Designing an antibody against gacHH

A surface that mixes charged and oily side chains poses a double problem: a binder must cover the nonpolar parts without leaving buried charges unpaired. This site on gacHH, a Rho GTPase-activating protein from Dictyostelium discoideum, sets arginines and lysines beside isoleucine, proline and methionine.

Target sequence: SNKESLPFRRDVIEKVINHLRENSLDTEGIFRLSGNMESVRGIVKSFAHGEPNLSFEVHNISNALKHYLRSLDPPLIPYEFFLMLLDARKNEDAETIRNIFWKIPSDNRVVLTLLVDLMVKISENSNVNKMNSKNLSIVFGPTILKPRTPTLDRMALMTETQLQCGIIQTFIEDFHYIF

Starting antibody Fv: VH: EVQLVESGGDLVQPGGSLRLSCAASGFTFSSYWMNWVRQAPGKGLEWVSFISDDSSVIYYADSVKGRFTISRDNAKKSLYLQMTSLRAEDTAVYYCARDDWEYFDLWGQGTLVTVSS VL: EIVMTQSPATLSVSPGERATLSCRASQSVGSDLAWYQQKPGQAPRRLIYGASTRATGIPARFSGSGSGTEFTLTISSLQSEDFAIYYCQQYYDWPLTFGGGTKVEIK

This is the structural model for those sequences.
Amino acid sequence: SNKESLPFRRDVIEKVINHLRENSLDTEGIFRLSGNMESVRGIVKSFAHGEPNLSFEVHNISNALKHYLRSLDPPLIPYEFFLMLLDARKNEDAETIRNIFWKIPSDNRVVLTLLVDLMVKISENSNVNKMNSKNLSIVFGPTILKPRTPTLDRMALMTETQLQCGIIQTFIEDFHYIF
Amino acid sequence: EVQLVESGGDLVQPGGSLRLSCAASGFTFSSYWMNWVRQAPGKGLEWVSFISDDSSVIYYADSVKGRFTISRDNAKKSLYLQMTSLRAEDTAVYYCARDDWEYFDLWGQGTLVTVSS
Amino acid sequence: EIVMTQSPATLSVSPGERATLSCRASQSVGSDLAWYQQKPGQAPRRLIYGASTRATGIPARFSGSGSGTEFTLTISSLQSEDFAIYYCQQYYDWPLTFGGGTKVEIK
Repeated sequence: SNKESLPFRRDVIEKVINHLRENSLDTEGIFRLSGNMESVRGIVKSFAHGEPNLSFEVHNISNALKHYLRSLDPPLIPYEFFLMLLDARKNEDAETIRNIFWKIPSDNRVVLTLLVDLMVKISENSNVNKMNSKNLSIVFGPTILKPRTPTLDRMALMTETQLQCGIIQTFIEDFHYIF
Repeated sequence: EVQLVESGGDLVQPGGSLRLSCAASGFTFSSYWMNWVRQAPGKGLEWVSFISDDSSVIYYADSVKGRFTISRDNAKKSLYLQMTSLRAEDTAVYYCARDDWEYFDLWGQGTLVTVSS
Repeated sequence: EIVMTQSPATLSVSPGERATLSCRASQSVGSDLAWYQQKPGQAPRRLIYGASTRATGIPARFSGSGSGTEFTLTISSLQSEDFAIYYCQQYYDWPLTFGGGTKVEIK
């Protein structure tokens, strides 16, 4: 809903990601398992107000970050990059994906770099936390990469979703090349 | 007790429609990704569809794309499969399956869909 | 689509003996492979995930091995309750696909 759009706060997102880097790498199902919804809503409010409250169990914080990023308008990866990234993924063209990433505005790039670095570290410990790059791509694909105008064609939507997830998976697996 | 219970299987004519339901109990349904898997009589298992916990990611097998729609209602702890344009080859027992990192740790007992003129 | 091929289709084994079931993927699936047991009239039951990790509550006589394209399920001493159909499933890539099954029956 437009009423629930939240402001982009780079400093807040950085603090939350740093907290998760220190506290979540051994947590089973991080970003996939639910938190307490009432707590999550409160934490999201604290992010939106610029004063992140991180005194909660780690699943509540990870869910709050996920919901906060989902509520950004424009999304973390601005709308104008959506079709370019999907096309590059369809062609399996990591070089073009890298070139597009470096055209993203610098504040968004910094946050995206920190977020994907967190995902890389989580996936490197997937024997413990059970979250590999494919699982993380399902969580974050539609969260941070979305079209300005969603399609109503169900077949086109399925294809777009696969490509959205594929782009995030590429970011994680080719992190050192792209970032 | 942790369980999944499917319902809605029936005998339908080719071209008909049917809605399957799966009721979950004993676990936090909203935390889990869910799937439908089917098994034609005397045949093997075939994955049909996937839905993520918040419905933001949905996949279908090619054999059902455009005809089947997976959905969920987390408040009612229920998973659904809306089937349209049914064909004889859709005849199967349909299982609701809980996703545990893309393999299935909990299955229902299944519900039989028969498509016959 | 990744095709999973199971062999043999039917395996006749005496109680107490070892059963060895094979599963081959048409391309590498790493270790993203699960095994299921299905008895007549019942839903499948997960035995193994990650190619070799036994699910909670699964007896030690069940073991899985392999990676890439070649996988094996071994039942080291067949019990009466182990006569069933066994399916492998890859979860490396969409669509998720199952093998055709191996029926383990009493000799």

All structures and outcomes here are computed, so each change in binding is a prediction rather than a measurement. Residues are numbered sequentially along each chain, not by an antibody scheme. Each candidate is made from, and compared with, the best design so far, called the parent.

1. What does heavy-chain I58Y + light-chain L96P do? Result: The candidate is a better predicted binder and becomes the parent. Heavy-chain I58 only grazes target M158, whereas the larger tyrosine rests against both R154 and M158. Light-chain position 96 has no lasting contact either way. The broader coverage may help, but its effect cannot be separated from the proline's.

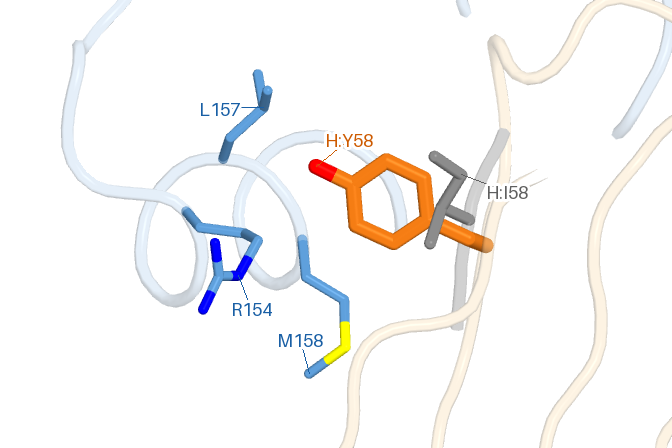
Heavy-chain I58Y beside target R154, L157 and M158, with the old side chain gray, the new one orange and target residues blue. Only one of the repeated predictions is pictured each time, with dashes for its possible hydrogen bonds; the discussion ignores those that don't recur across predictions.

2. How does heavy-chain D53Y + S56W with light-chain Y92E + D93H fare? Result: Predicted binding is about the same, so the parent stays. Heavy-chain Y53 gains contact with target L33 and S34 and hydrogen bonds to N63 and K66, while heavy-chain position 56 trades target P142 for R70. The light-chain replacements hardly engage. The pose shifts and heavy-chain V57 loses target P142 and T161, so gains and losses may cancel.

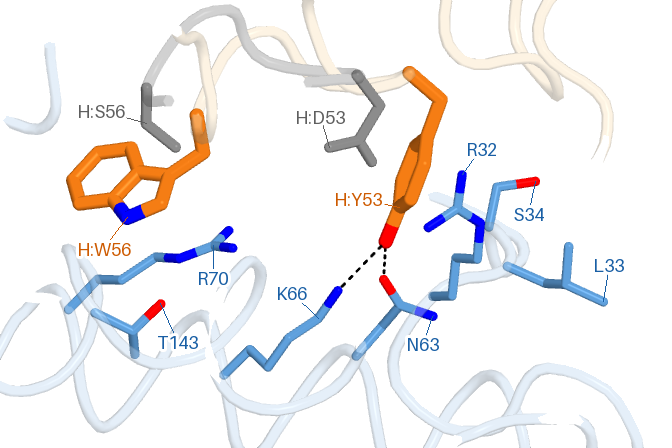
Heavy-chain D53Y + S56W with target L33, S34, N63, K66 and R70.

3. What follows from heavy-chain S31T + Y58I + D100E? Result: This is a comparable predicted binder and is not kept. The heavy chain gives up a hydrogen bond to target S34, the tyrosine's contact with R154 and M158, and a salt bridge to K130. New contacts may compensate, including a backbone hydrogen bond between heavy-chain E100 and target R32.

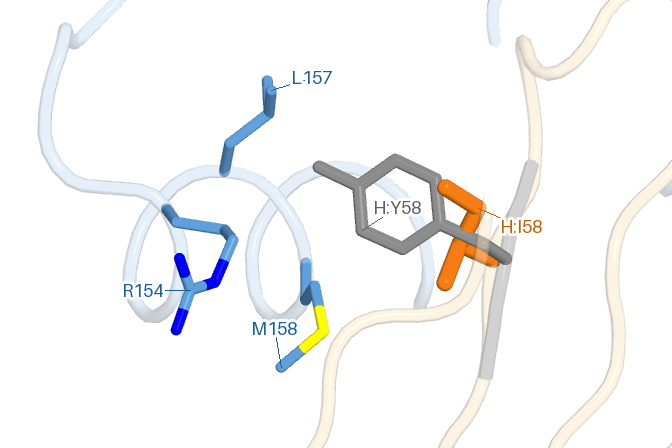
Heavy-chain Y58I near target R154, L157 and M158.

4. What happens with heavy-chain D99Y + W101R and light-chain Y92D? Result: They make a poorer predicted binder, and the parent stands. Heavy-chain Y99 loses the aspartate's salt bridge and backbone hydrogen bond to target R32. Heavy-chain R101 pairs with target E28 but also brings positive charge near R32. Removing that arginine's partner while adding a like charge probably outweighs the new backbone hydrogen bond between light-chain D92 and target K134.

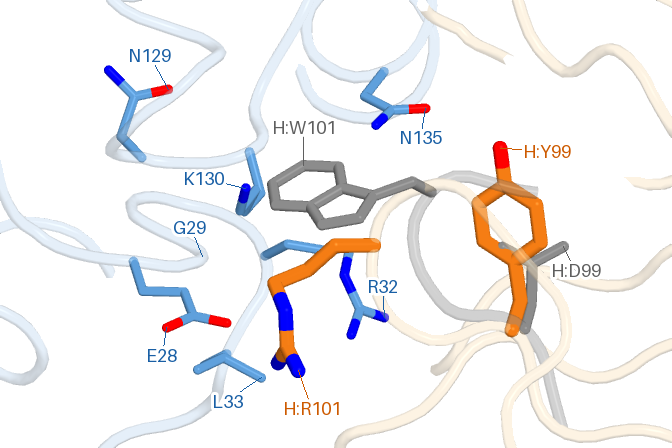
Heavy-chain D99Y + W101R among target E28, G29, R32, K130 and N135.

5. What about heavy-chain S31T + Y58I + D100K with light-chain G30R + G50D? Result: A slightly better predicted binder emerges, and all these replacements carry forward. Target K130 loses its salt bridge with heavy-chain D100 and gains one with light-chain D50, which may be an adequate substitute. Heavy-chain T31 and the restored I58 only brush the target, and neither new basic residue holds a contact. Heavy-chain W101 regains target E28, and heavy-chain E102 adds a hydrogen bond to target N135.

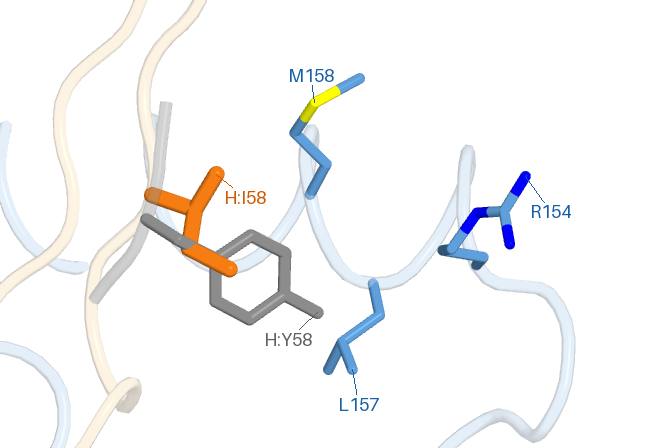
Heavy-chain Y58I alongside target R154, L157 and M158.

6. How does heavy-chain Y59Q + D99W compare? Result: It is a poorer predicted binder and is dropped. Heavy-chain Q59 stays against target Q162 and adds a hydrogen bond. Heavy-chain W99 reaches target K134 and keeps the backbone hydrogen bond to R32, but a neutral ring cannot form the salt bridge. That missing charge pair is a plausible cause.

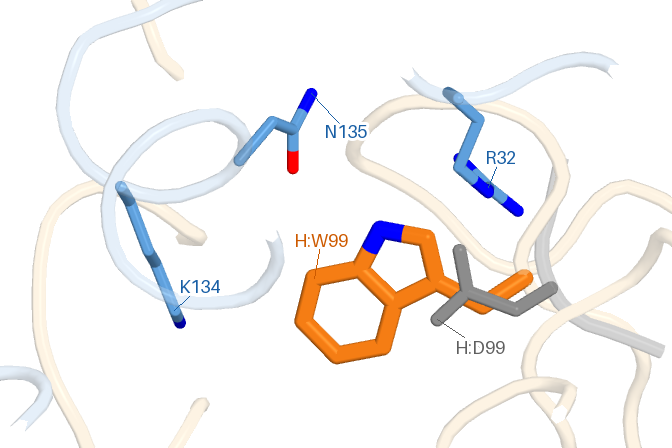
Heavy-chain D99W with target R32, K134 and N135.

7. What comes of heavy-chain D54F + S55G + K100E? Result: The parent stays, as this is a poorer predicted binder. Replacing heavy-chain D54 removes its salt bridge to target R70, and none of the new residues keeps hold of the target. Target R32 also exchanges heavy-chain D99 for heavy-chain D53 as its partner. Disturbing the pairing of these arginines may explain the decline.

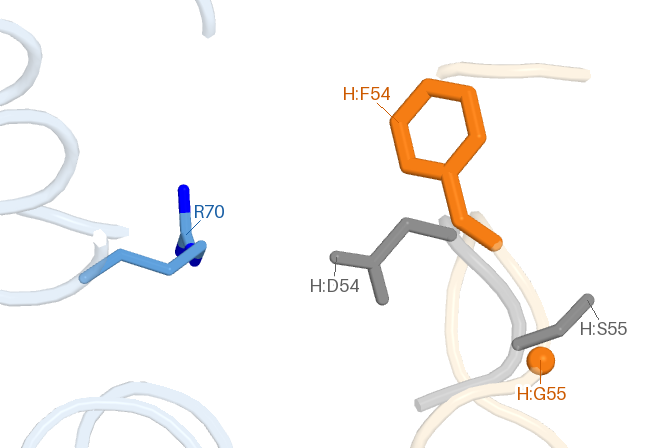
Heavy-chain D54F + S55G near target R70.

8. What is the effect of heavy-chain D99E + W101Q with light-chain Y92D? Result: The candidate is a far poorer predicted binder and is discarded. In the parent, heavy-chain D99 pairs with target R32, and heavy-chain W101 lies across target E28, G29, R32, L33 and K130. The candidate cannot be placed reliably, so its contacts are unknown. A longer acid and the loss of the broad ring could both spoil the fit.

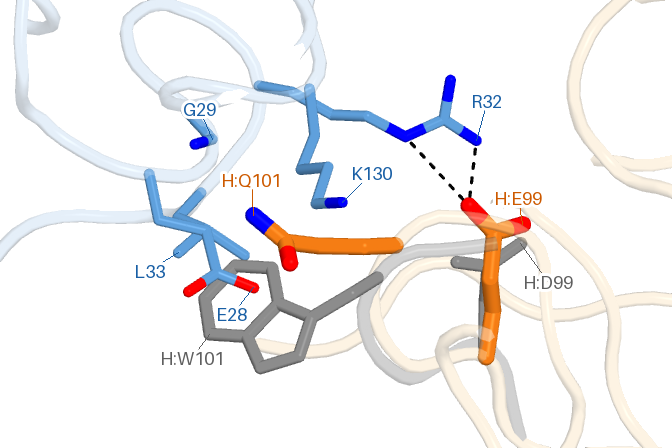
Heavy-chain D99E + W101Q, with the parent overlaid on the new pose, near target E28, G29, R32, L33 and K130.

9. Where does light-chain R30K + S31Y + Y91W lead? Result: It gives a better predicted binder, the new parent. Light-chain positions 30 and 31 remain without stable contacts. At light-chain position 91, a backbone hydrogen bond to target K134 gives way to tryptophan lying against that lysine. A wide ring suits lysine's hydrocarbon stem, making this a plausible contributor, though it is not tested alone.

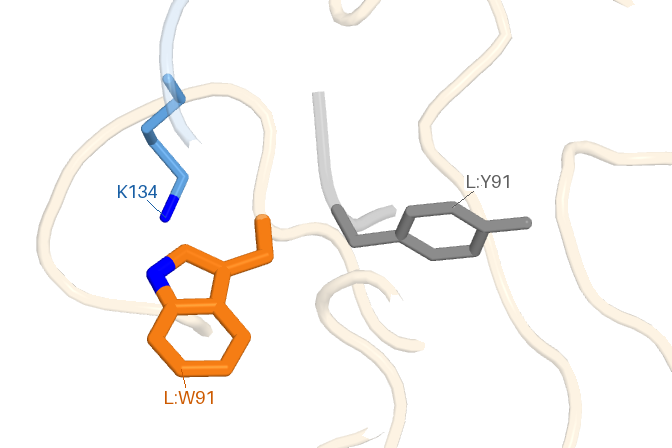
Light-chain Y91W beside target K134.

10. How does heavy-chain N35H + G66D + Y103A + L106I with light-chain Y31S turn out? Result: This is a better predicted binder, and the whole set is kept. Among the replaced residues, only heavy-chain D66, in the framework, even skims the target, at R154 and M155. Nearby, heavy-chain K65 and F68 gain backbone hydrogen bonds to target R154, while light-chain W91 reaches target I138. The benefit seems indirect and cannot be assigned to one replacement.

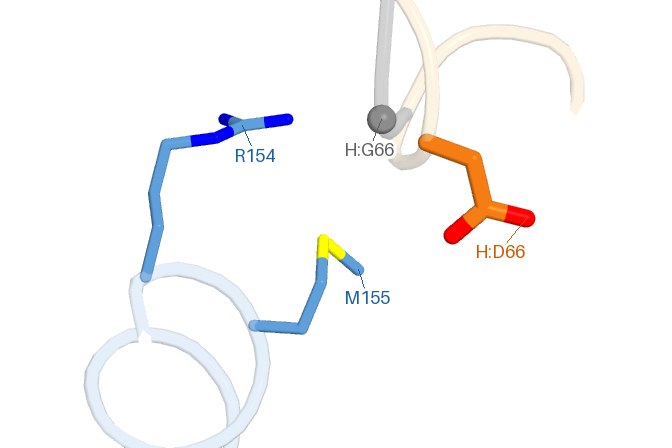
Heavy-chain G66D with target R154 and M155.

11. What do heavy-chain Y59M + W101D and light-chain W91Y bring? Result: A far poorer predicted binder results, leaving the parent in place. Heavy-chain D101 hydrogen-bonds to target N132 and N135 but abandons the tryptophan's coverage of E28, G29, R32 and K130. Heavy-chain M59 loses a hydrogen bond to target Q162, and light-chain Y91 swaps close contact with target K134 and I138 for a backbone hydrogen bond. The new polar contacts apparently cannot replace so much aromatic surface.

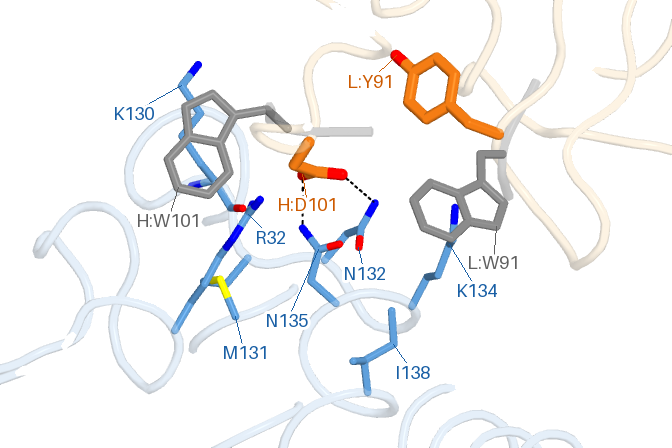
Heavy-chain W101D + light-chain W91Y among target R32, K130, N132, K134, N135 and I138.

12. What about heavy-chain W33E + Y59T with light-chain Y92R? Result: It is a far poorer predicted binder and is set aside. The parent's heavy-chain W33 spans target R32, N135 and I138, and its heavy-chain Y59 meets target Q162. No dependable arrangement emerges for the candidate, so blaming the lost rings is only an inference.

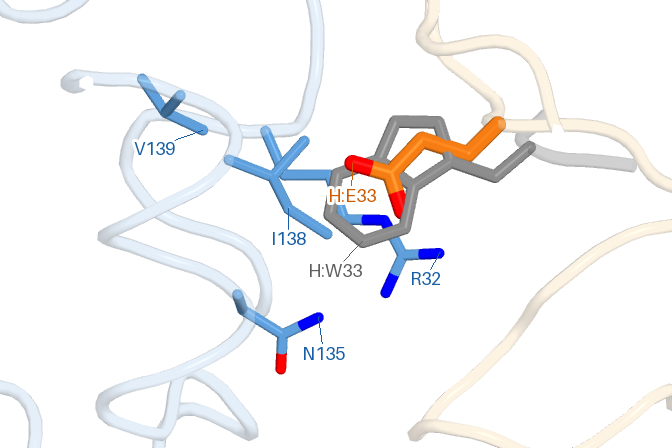
Heavy-chain W33E with target R32, N135, I138 and V139.

13. How does heavy-chain D53E + E102D with light-chain A34N fare? Result: As a better predicted binder, it takes over as parent. The shorter heavy-chain D102 keeps the salt bridge to target K134 and the hydrogen bond to N135, but loses the bond to N132. Heavy-chain E53 grazes target R70, and light-chain N34 has no persistent contact. Neighbours may settle more closely, since heavy-chain W101 gains target L33 and light-chain W91 adds a backbone hydrogen bond to target K134.

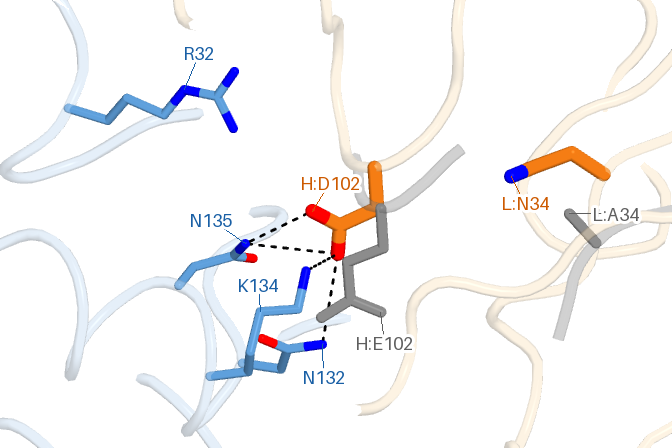
Heavy-chain E102D + light-chain A34N near target R32, N132, K134 and N135.

14. What happens with heavy-chain W33V + S52L + K100W? Result: The combination is a far poorer predicted binder and is not retained. Heavy-chain V33 merely brushes target R32, where tryptophan covers R32, N135 and I138. Heavy-chain L52 meets target I138, but heavy-chain F50 loses it, and the salt bridge from heavy-chain D54 to target R70 disappears. Heavy-chain W100 scarcely reaches target E28. Bulk added elsewhere seems unable to stand in for the missing ring.

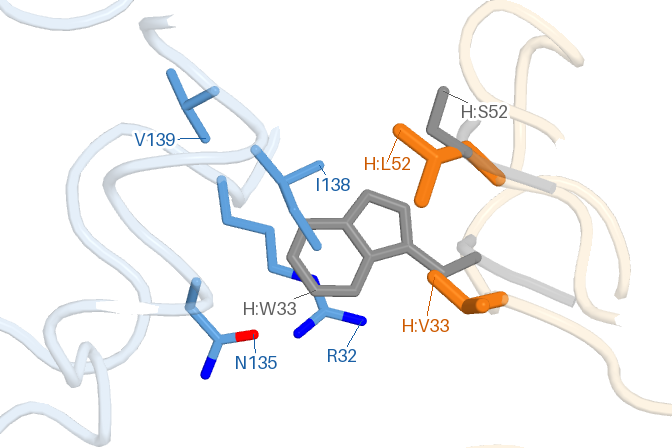
Heavy-chain W33V + S52L beside target R32, N135, I138 and V139.

15. What does heavy-chain S52T + E53D with light-chain N34H do? Result: It yields a better predicted binder and is adopted. Heavy-chain T52, like the serine, only skims target I138, and the other new residues have no regular contact. Heavy-chain D66 settles against target M155, while light-chain D32 loses a hydrogen bond to target N132. These contacts do not clearly explain the gain.

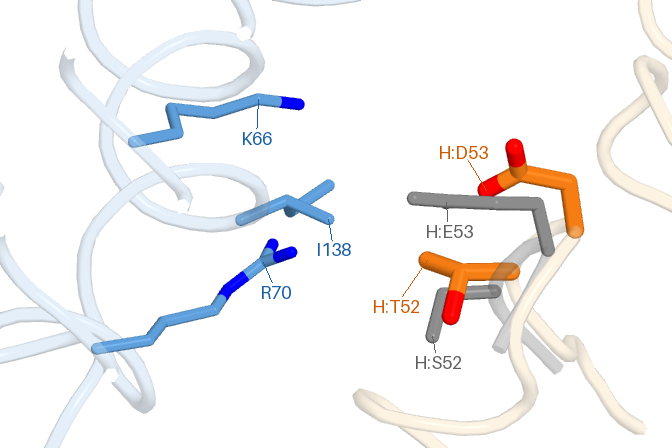
Heavy-chain S52T + E53D with target K66, R70 and I138.

Candidate 15 is the best overall, a far better predicted binder than the start, with a confidently modelled interface. It carries heavy-chain S31T + N35H + S52T + G66D + D100K + E102D + Y103A + L106I and light-chain G30K + A34H + G50D + Y91W + L96P.

Final sequence: VH: EVQLVESGGDLVQPGGSLRLSCAASGFTFSTYWMHWVRQAPGKGLEWVSFITDDSSVIYYADSVKDRFTISRDNAKKSLYLQMTSLRAEDTAVYYCARDKWDAFDIWGQGTLVTVSS VL: EIVMTQSPATLSVSPGERATLSCRASQSVKSDLHWYQQKPGQAPRRLIYDASTRATGIPARFSGSGSGTEFTLTISSLQSEDFAIYYCQQWYDWPPTFGGGTKVEIK

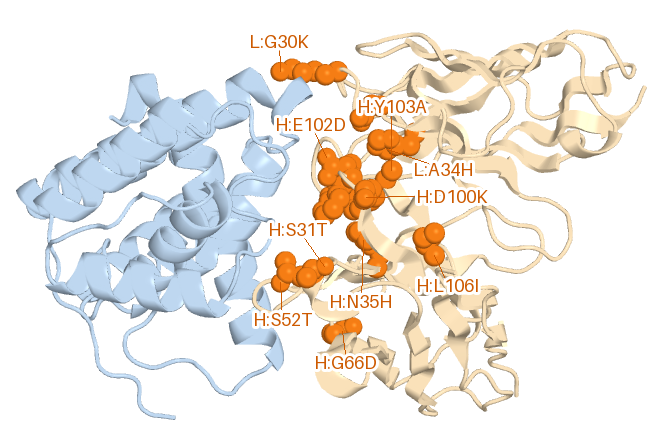
The whole final complex, with the target pale blue, the antibody pale orange and side chains that differ from the start as orange spheres.

The predictions favor an acidic partner for the site's main positive charges: heavy-chain D99 for target R32, heavy-chain D54 for target R70, heavy-chain D102 for target K134, and light-chain D50 for target K130.

They also favor broad rings between those pairs. Heavy-chain W101 covers the target loop around R32, while heavy-chain W33 and F50 and light-chain W91 and W94 gather around target I138, joined by the small nonpolar heavy-chain V57. Heavy-chain Y59 meets target Q162, and heavy-chain framework residues Y60, K65, D66 and F68 extend the interface across target R154, M155 and M158.

Every candidate that replaces heavy-chain W33, D54, Y59, D99 or W101 is a poorer predicted binder, although none of these positions is changed alone. On that evidence, the predictions favor keeping those rings and aspartates, avoiding a positive side chain pressed close to target R32, and refining the positions around them.